The target is a MarR family transcriptional regulator from an unclassified Streptomyces.

Target sequence: MNRITPRQWAILEALRDHLAECGVGLTVRELGERVGLASSSSASHRLHRLEAARLLTRSGREWTTVTLTGAAVKLLAHRPLVGSRRVV

Starting nanobody, numbered sequentially along the chain: QVQLVESGGGLAKPGGSLRLSCVATGTISYIIAMGWYRQAPGKDRELVAEILSDGRTKYADSVKGRFTISRDDAKNAVYLQMSDLKSEDTAVYYCNIIILKNVDGDVDIDQYWGQGTRVTVSS

All structures and outcomes here come from computation, and none has been measured in an experiment.

## Variant 1: E50Q

Q: Relative to the starting nanobody, our first parent sequence, is the E50Q variant a tighter or a looser binder?

A: Looser, by prediction. The binder's Glu50, in CDR2, forms a salt bridge with target Arg54. Glutamine still hydrogen-bonds to that arginine but cannot balance its charge, a likely reason for the drop. The binder's Ala33 and Tyr37 also lose contact with Arg54, and its Leu52 with target Thr69. Glu50 stays.

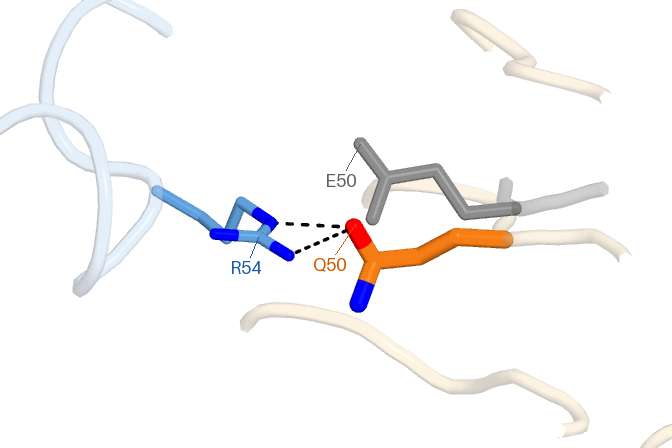
E50Q beside target Arg54, with the old side chain gray, the new one orange and target residues blue. In every panel, a dashed line is a polar contact in that particular model; some don't hold up in repeat predictions, and the text doesn't count them.

## Variant 2: I109L

Q: How would you rate I109L as an edit to the binder?

A: Harmful to predicted binding. In CDR3, Ile109 makes a backbone-to-backbone hydrogen bond with target Asn2 and nestles against target Ile4, Ala53 and Leu55. Leucine keeps the bond but packs only against Ala53, while binder Ile32 loses target Arg54. Moving the side chain's branch point seems to spoil the fit, and the edit is dropped.

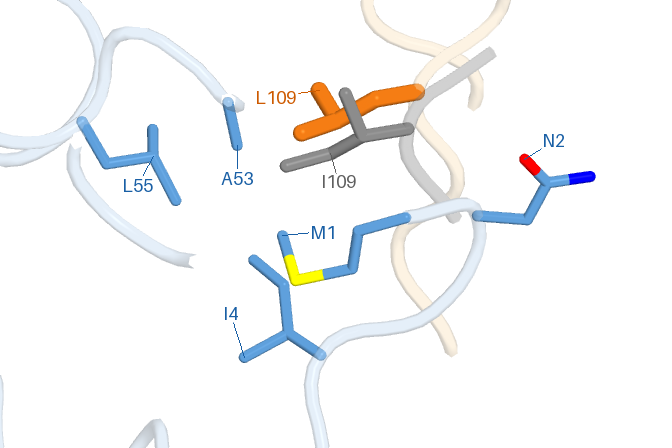
I109L with target Asn2, Ile4, Ala53 and Leu55.

## Variant 3: S53N/R56K

Q: If the parent sequence acquired S53N/R56K, which way would binding move?

A: Sharply downward, in the model. In CDR2, Ser53 only grazes target Ala71, whereas Arg56 rests on target Thr57 and hydrogen-bonds to Thr67 and the Leu68 backbone. Lysine may be unable to reproduce arginine's spread of hydrogen bonds. However, the variant has no reliable bound structure, and neither edit can be blamed alone. Both are discarded.

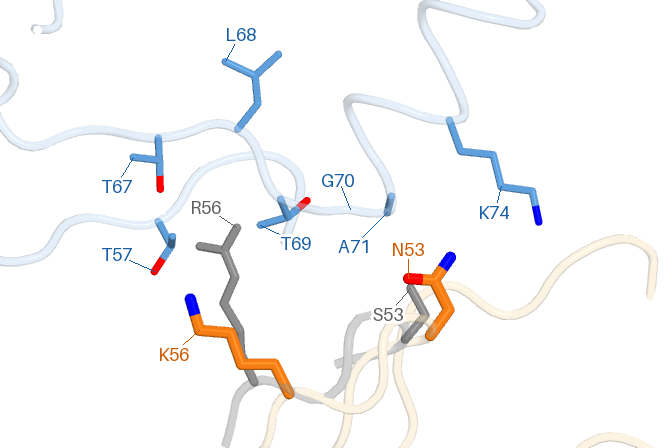
S53N/R56K with target Thr57, Thr67, Leu68 and Ala71.

## Variant 4: N102I/D110E

Q: True or false: N102I/D110E would outperform the parent sequence in binding the target?

A: False, it is predicted to underperform. CDR3 position 102 makes no lasting contact before or after, and Glu110 gives up aspartate's faint touch on target Met1 and Asn2. The cost may be indirect, since binder Ile109 comes away from target Ile4 and Leu55, and binder Leu52 from target Thr69. Neither edit is kept.

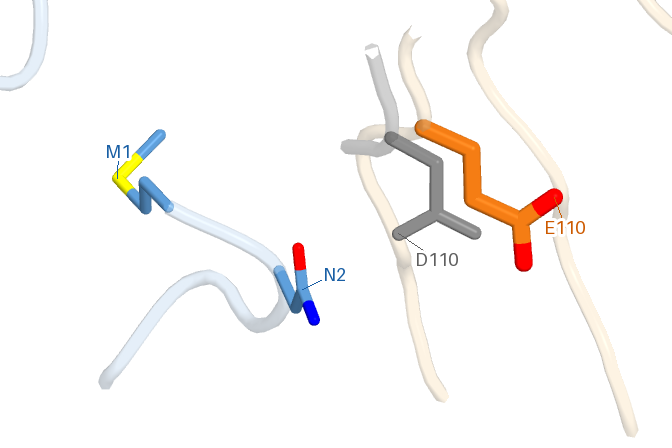
D110E with target Met1 and Asn2.

## Variant 5: V107F

Q: After V107F, does the nanobody bind more or less avidly?

A: Apparently neither; computed binding is about the same. Val107 in CDR3 pairs its backbone with target Ile4 and lies against Ile4, Trp9 and Leu75. Phenylalanine preserves everything except the packing on Ile4. This hydrophobic patch seems to accept a ring without rewarding it, so valine remains.

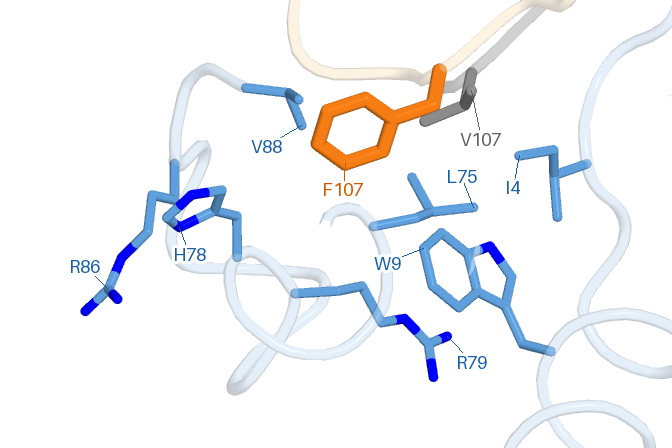
V107F with target residues including Ile4, Trp9 and Leu75.

## Variant 6: N102R

Q: Is N102R a tighter or a looser binder than the parent sequence?

A: Tighter, the model predicts. Binder Asn102 has no stable partner, while the longer arginine just reaches target His78. The extra reach may help, but so faint a contact hardly explains the gain, especially as binder Ile109 loses its packing against target Leu55. N102R joins the parent sequence.

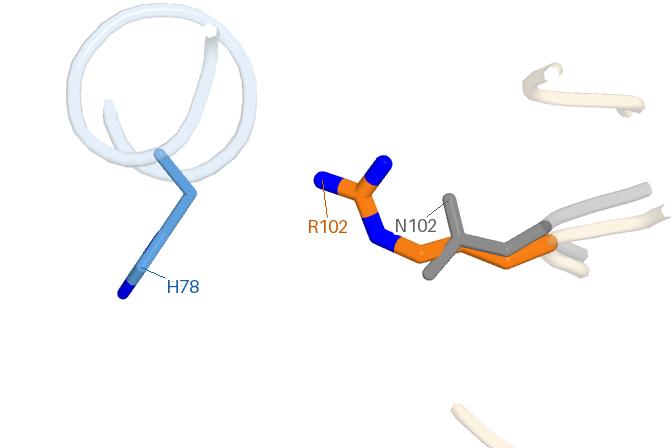
N102R with target His78.

## Variant 7: D54T/I109V

Q: How does D54T/I109V rate for binding?

A: Very harmful, by prediction. In the parent sequence, CDR2's Asp54 sits against target Gly70 and hydrogen-bonds to its backbone, while binder Ile109 covers target Ile4 and Ala53. Threonine removes the carboxylate and valine shortens the hydrophobic side chain. Either could matter, but the complex is too uncertain to show which. Both edits are rejected.

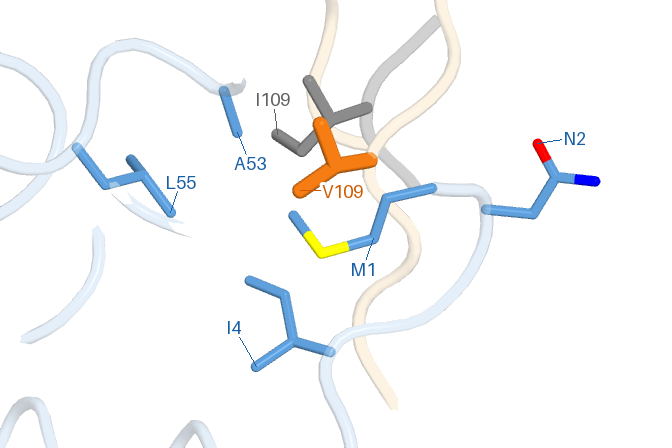
I109V with target Asn2, Ile4, Ala53 and Leu55.

## Variant 8: D110N

Q: Suppose the parent sequence takes on D110N. Where does binding go?

A: Probably nowhere; the prediction stays flat. Binder Asp110 skims target Asn2, and asparagine skims both Met1 and Asn2, so the charge appears dispensable. Binder Ile109 regains target Leu55 without evident benefit. The parent sequence is unchanged.

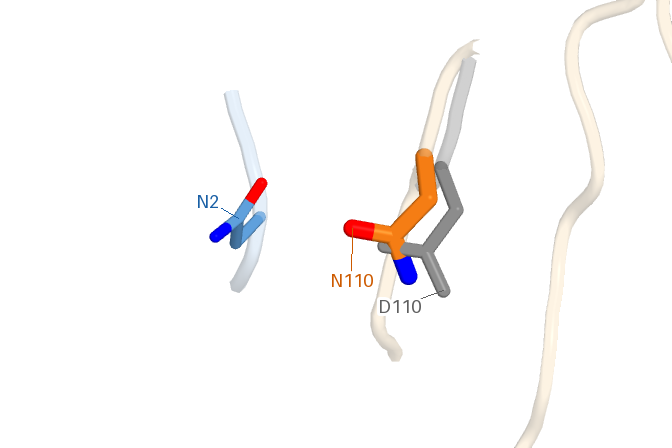
D110N with target Asn2.

## Variant 9: I109M

Q: True or false: I109M would bind better than the parent sequence?

A: False, it is predicted to do far worse. Binder Ile109 holds target Asn2 through its backbone and Ile4 and Ala53 through packing. With methionine, the nanobody cannot be placed with confidence. Hydrophobicity alone seems insufficient, and a flexible, unbranched chain may be a poor substitute for isoleucine's compact shape. Ile109 stays.

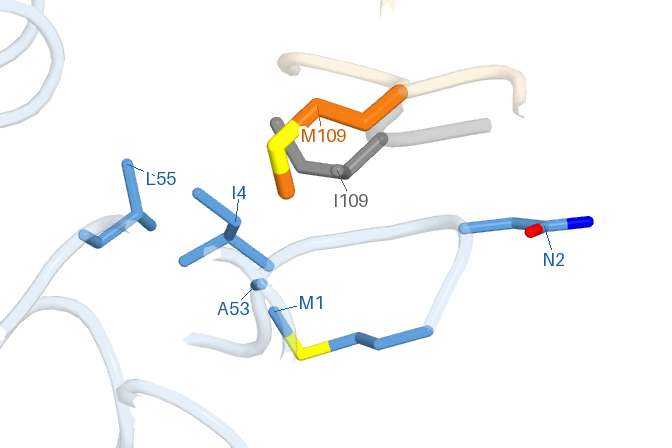
I109M with target Asn2, Ile4, Ala53 and Leu55.

## Variant 10: S53T

Q: With S53T, does the nanobody hold the target more or less avidly?

A: Less avidly, the calculation suggests. Serine and threonine at this CDR2 position both just brush target Ala71. Threonine adds a methyl group, but the contacts do not explain the loss. Serine is retained.

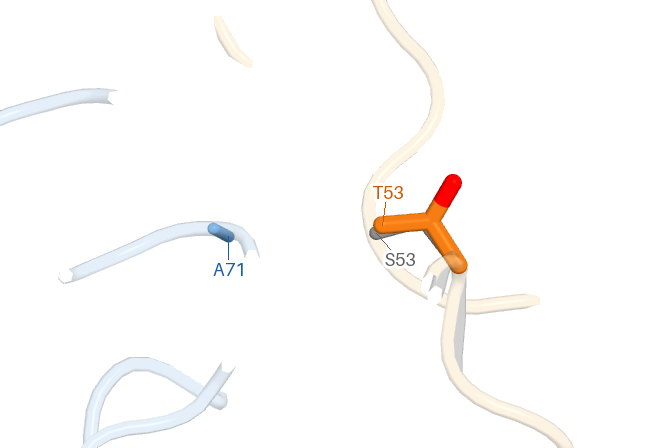
S53T with target Ala71.

## Variant 11: M34R/D106E

Q: Compared with the parent sequence, does M34R/D106E bind more tightly or more loosely?

A: More tightly, by prediction. Position 34 in CDR1 makes no consistent target contact as either residue. In CDR3, Glu106 still lies against target Arg3 but lacks the salt bridge that aspartate makes. These contacts do not account for the gain, and neither edit can take the credit alone. Both enter the parent sequence.

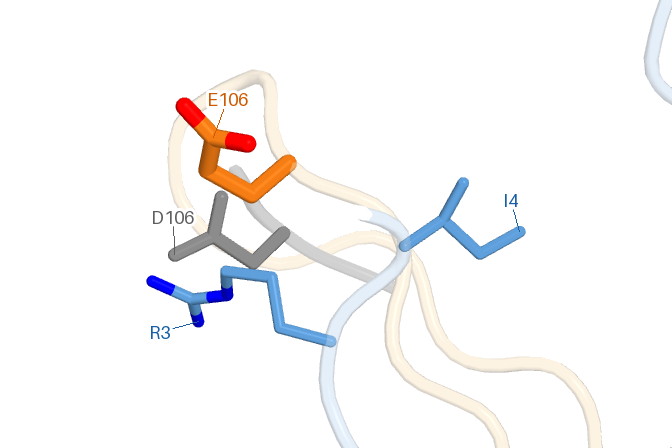
D106E with target Arg3 and Ile4.

## Variant 12: R56W/I109M

Q: What is your rating of R56W/I109M?

A: Severely harmful to modelled binding. Tryptophan lacks the guanidinium group of binder Arg56, which hydrogen-bonds to target Thr67 and Leu68, and methionine replaces the isoleucine seated on target Ile4 and Ala53. No trustworthy complex emerges. Since I109M is already very damaging alone, we learn little about tryptophan. Neither edit is kept.

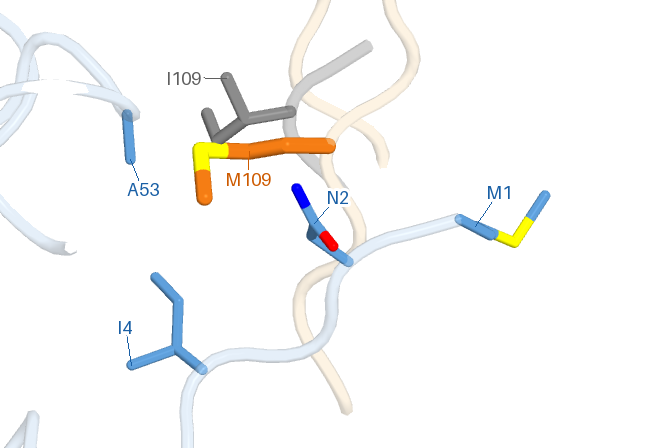
I109M with target Met1, Asn2, Ile4 and Ala53.

## Variant 13: R56S/L100Q

Q: Were the parent sequence to acquire R56S/L100Q, in which direction would binding shift?

A: Far downward, the model says. Serine is probably too short to reach target Thr67 and Leu68 as binder Arg56 does. Glutamine puts a polar amide where CDR3's Leu100 meets the hydrophobic target Leu75. The new contacts cannot be reliably modelled and the two effects cannot be separated. The pair is dropped.

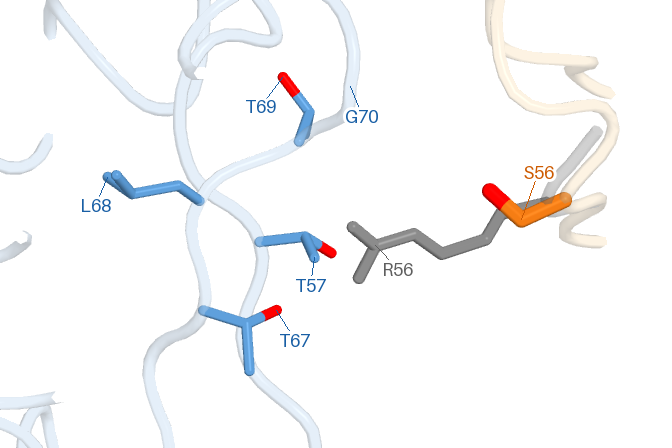
R56S, with the variant laid onto the parent's pose, near target Thr57, Thr67 and Leu68.

## Variant 14: Q111K

Q: True or false: Q111K would outdo the parent sequence in binding?

A: False, the two are predicted to tie. Gln111 in CDR3 has no regular target partner. Lysine brings a positive charge near the likewise positive target Arg54, while binder Ile109 picks up target Met1. These changes may be minor or may cancel. Glutamine stays.

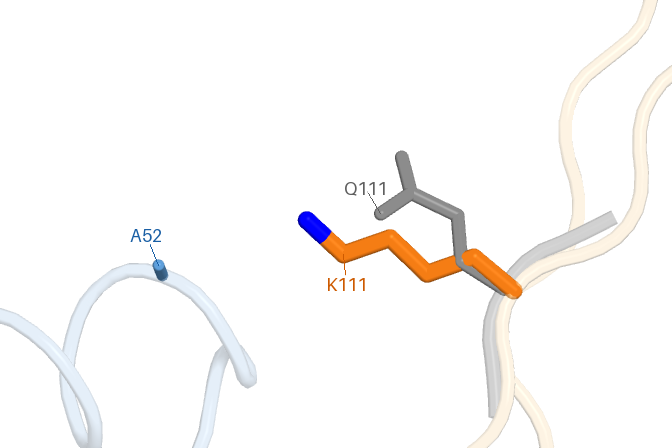
Q111K with target Ala52.

## Variant 15: L100A

Q: After L100A, is the target bound more or less avidly?

A: More avidly, it seems from the model. Binder Ala100 contacts target Leu75 as leucine does, and binder Asp108 shifts its packing from target Asn2 to Met1. A smaller side chain that is still nonpolar may let CDR3 settle more comfortably. L100A is carried into the parent sequence.

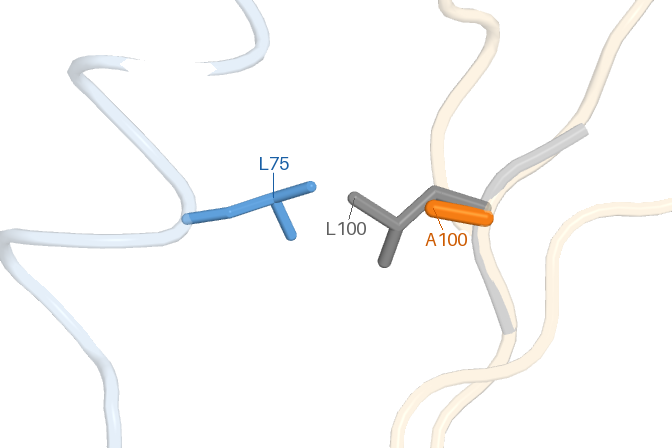
L100A with target Leu75.

## Variant 16: I32F/I109T

Q: Is I32F/I109T a tighter or a looser binder than the parent sequence?

A: Much looser, by prediction. Ile32 in CDR1 fits against target Arg54 and Ala71, where a ring could be too bulky. Threonine at binder position 109 keeps isoleucine's branching but would offer a hydroxyl to the nonpolar target Ile4 and Ala53. Without a dependable complex, both explanations remain conjecture. Both isoleucines stay.

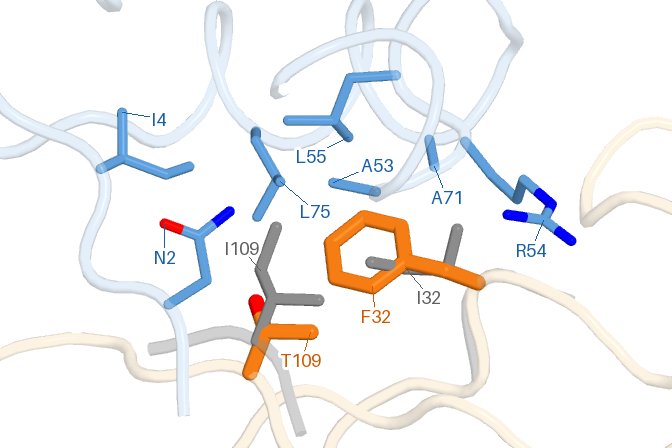
I32F/I109T, laid onto the parent's pose, with target Ile4, Ala53, Arg54 and Ala71.

## Variant 17: S29D/D110N

Q: How would you judge the effect of S29D/D110N on binding?

A: Neutral, as far as the calculation shows. CDR1 position 29 has no persistent target contact as serine or aspartate. Binder Asp110 lightly touches target Met1 and Asn2, and asparagine reaches only Asn2. Both positions look peripheral, and neither edit is adopted.

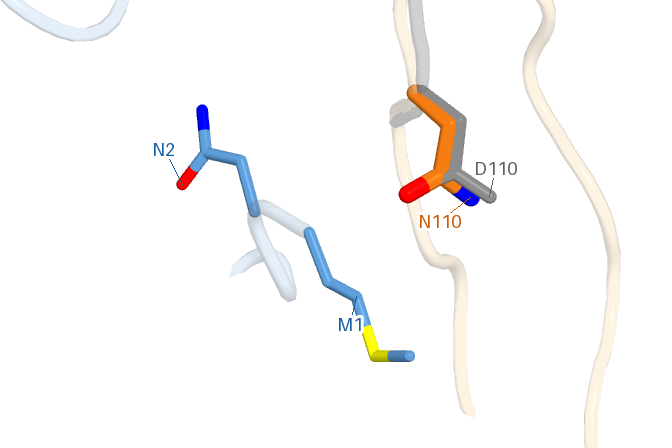
D110N with target Met1 and Asn2.

## Variant 18: Q111K

Q: If the parent sequence, now carrying Ala100, acquired Q111K, which way would binding move?

A: Probably nowhere; predicted binding holds level. Unlike glutamine, binder Lys111 hydrogen-bonds to the backbone of target Ala52, but it again sits near target Arg54, where repulsion may offset the bond. Binder Asp108 also trades target Met1 for Asn2. The edit is left out.

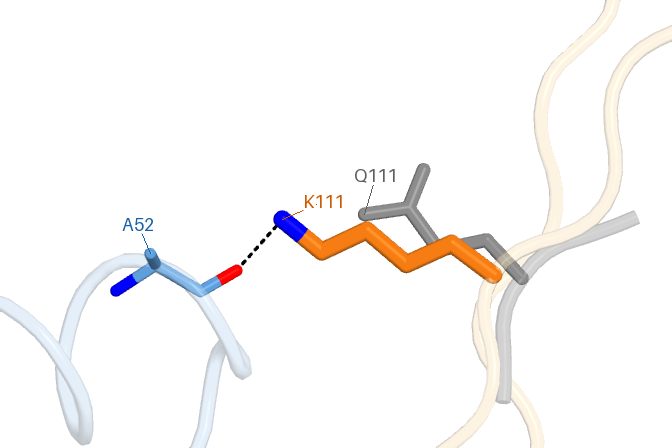
Q111K with target Ala52.

## Variant 19: D110N

Q: True or false: D110N alone would outperform the current parent sequence?

A: False, their computed binding is about equal. Where binder Asp110 only grazes target Met1 and Asn2, asparagine packs against Met1, and binder Arg102 gains packing on target His78. Added contact at these edges seems to count for little, so Asp110 remains.

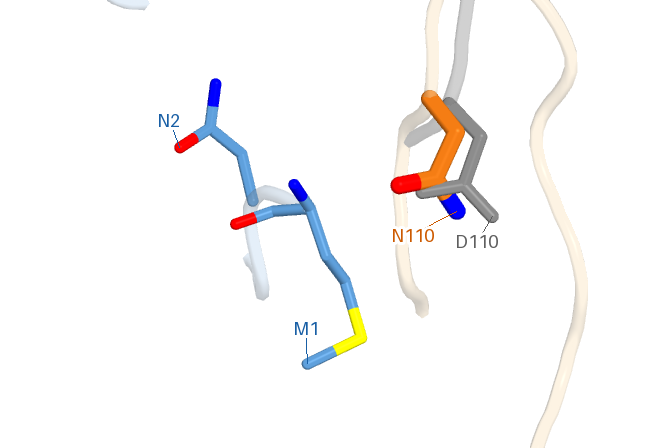
D110N with target Met1 and Asn2.

## What this target asks of a binder

The best design carries M34R/L100A/N102R/D106E. It is predicted to bind far better than the starting nanobody, with a confidently modelled interface.

Final sequence: QVQLVESGGGLAKPGGSLRLSCVATGTISYIIARGWYRQAPGKDRELVAEILSDGRTKYADSVKGRFTISRDDAKNAVYLQMSDLKSEDTAVYYCNIIIAKRVDGEVDIDQYWGQGTRVTVSS

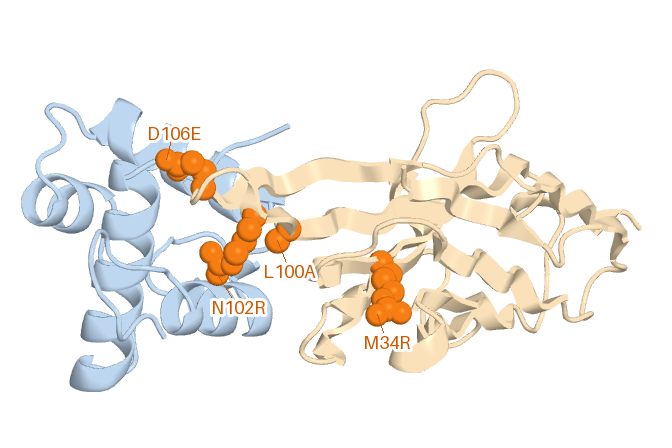
The whole final complex, with the target pale blue, the binder pale orange and side chains that differ from the start as orange spheres.

The predictions favor a binder that surrounds target Arg54, offering a negative charge from Glu50, a hydrogen bond from Tyr37 and nonpolar packing from Ile32, Ala33, Leu52 and Ile98. In CDR2 they favor a small serine at 53, with Asp54 bonding to target Gly70 and Arg56 to target Thr67 and Leu68. The case for Asp54 and Arg56 is less direct, because both are changed only in pairs of edits.

In CDR3, the backbones of Val107 and Ile109 pair with the target's N-terminal segment, while the acidic Glu106 and Asp108 meet target Arg3, Asp108 through a salt bridge. The models prefer isoleucine specifically at binder position 109 but accept valine or phenylalanine at 107. They also favor a small alanine at 100 against target Leu75, and a long arginine at 102, which in the final complex hydrogen-bonds to the backbone of target His78. Binder Arg34 and Glu106 are supported only as a pair.

The predictions argue against neutralizing binder Glu50, enlarging Ser53 or replacing Ile109, even with a similar hydrophobic residue. They offer no gain from asparagine at 110 or lysine at 111.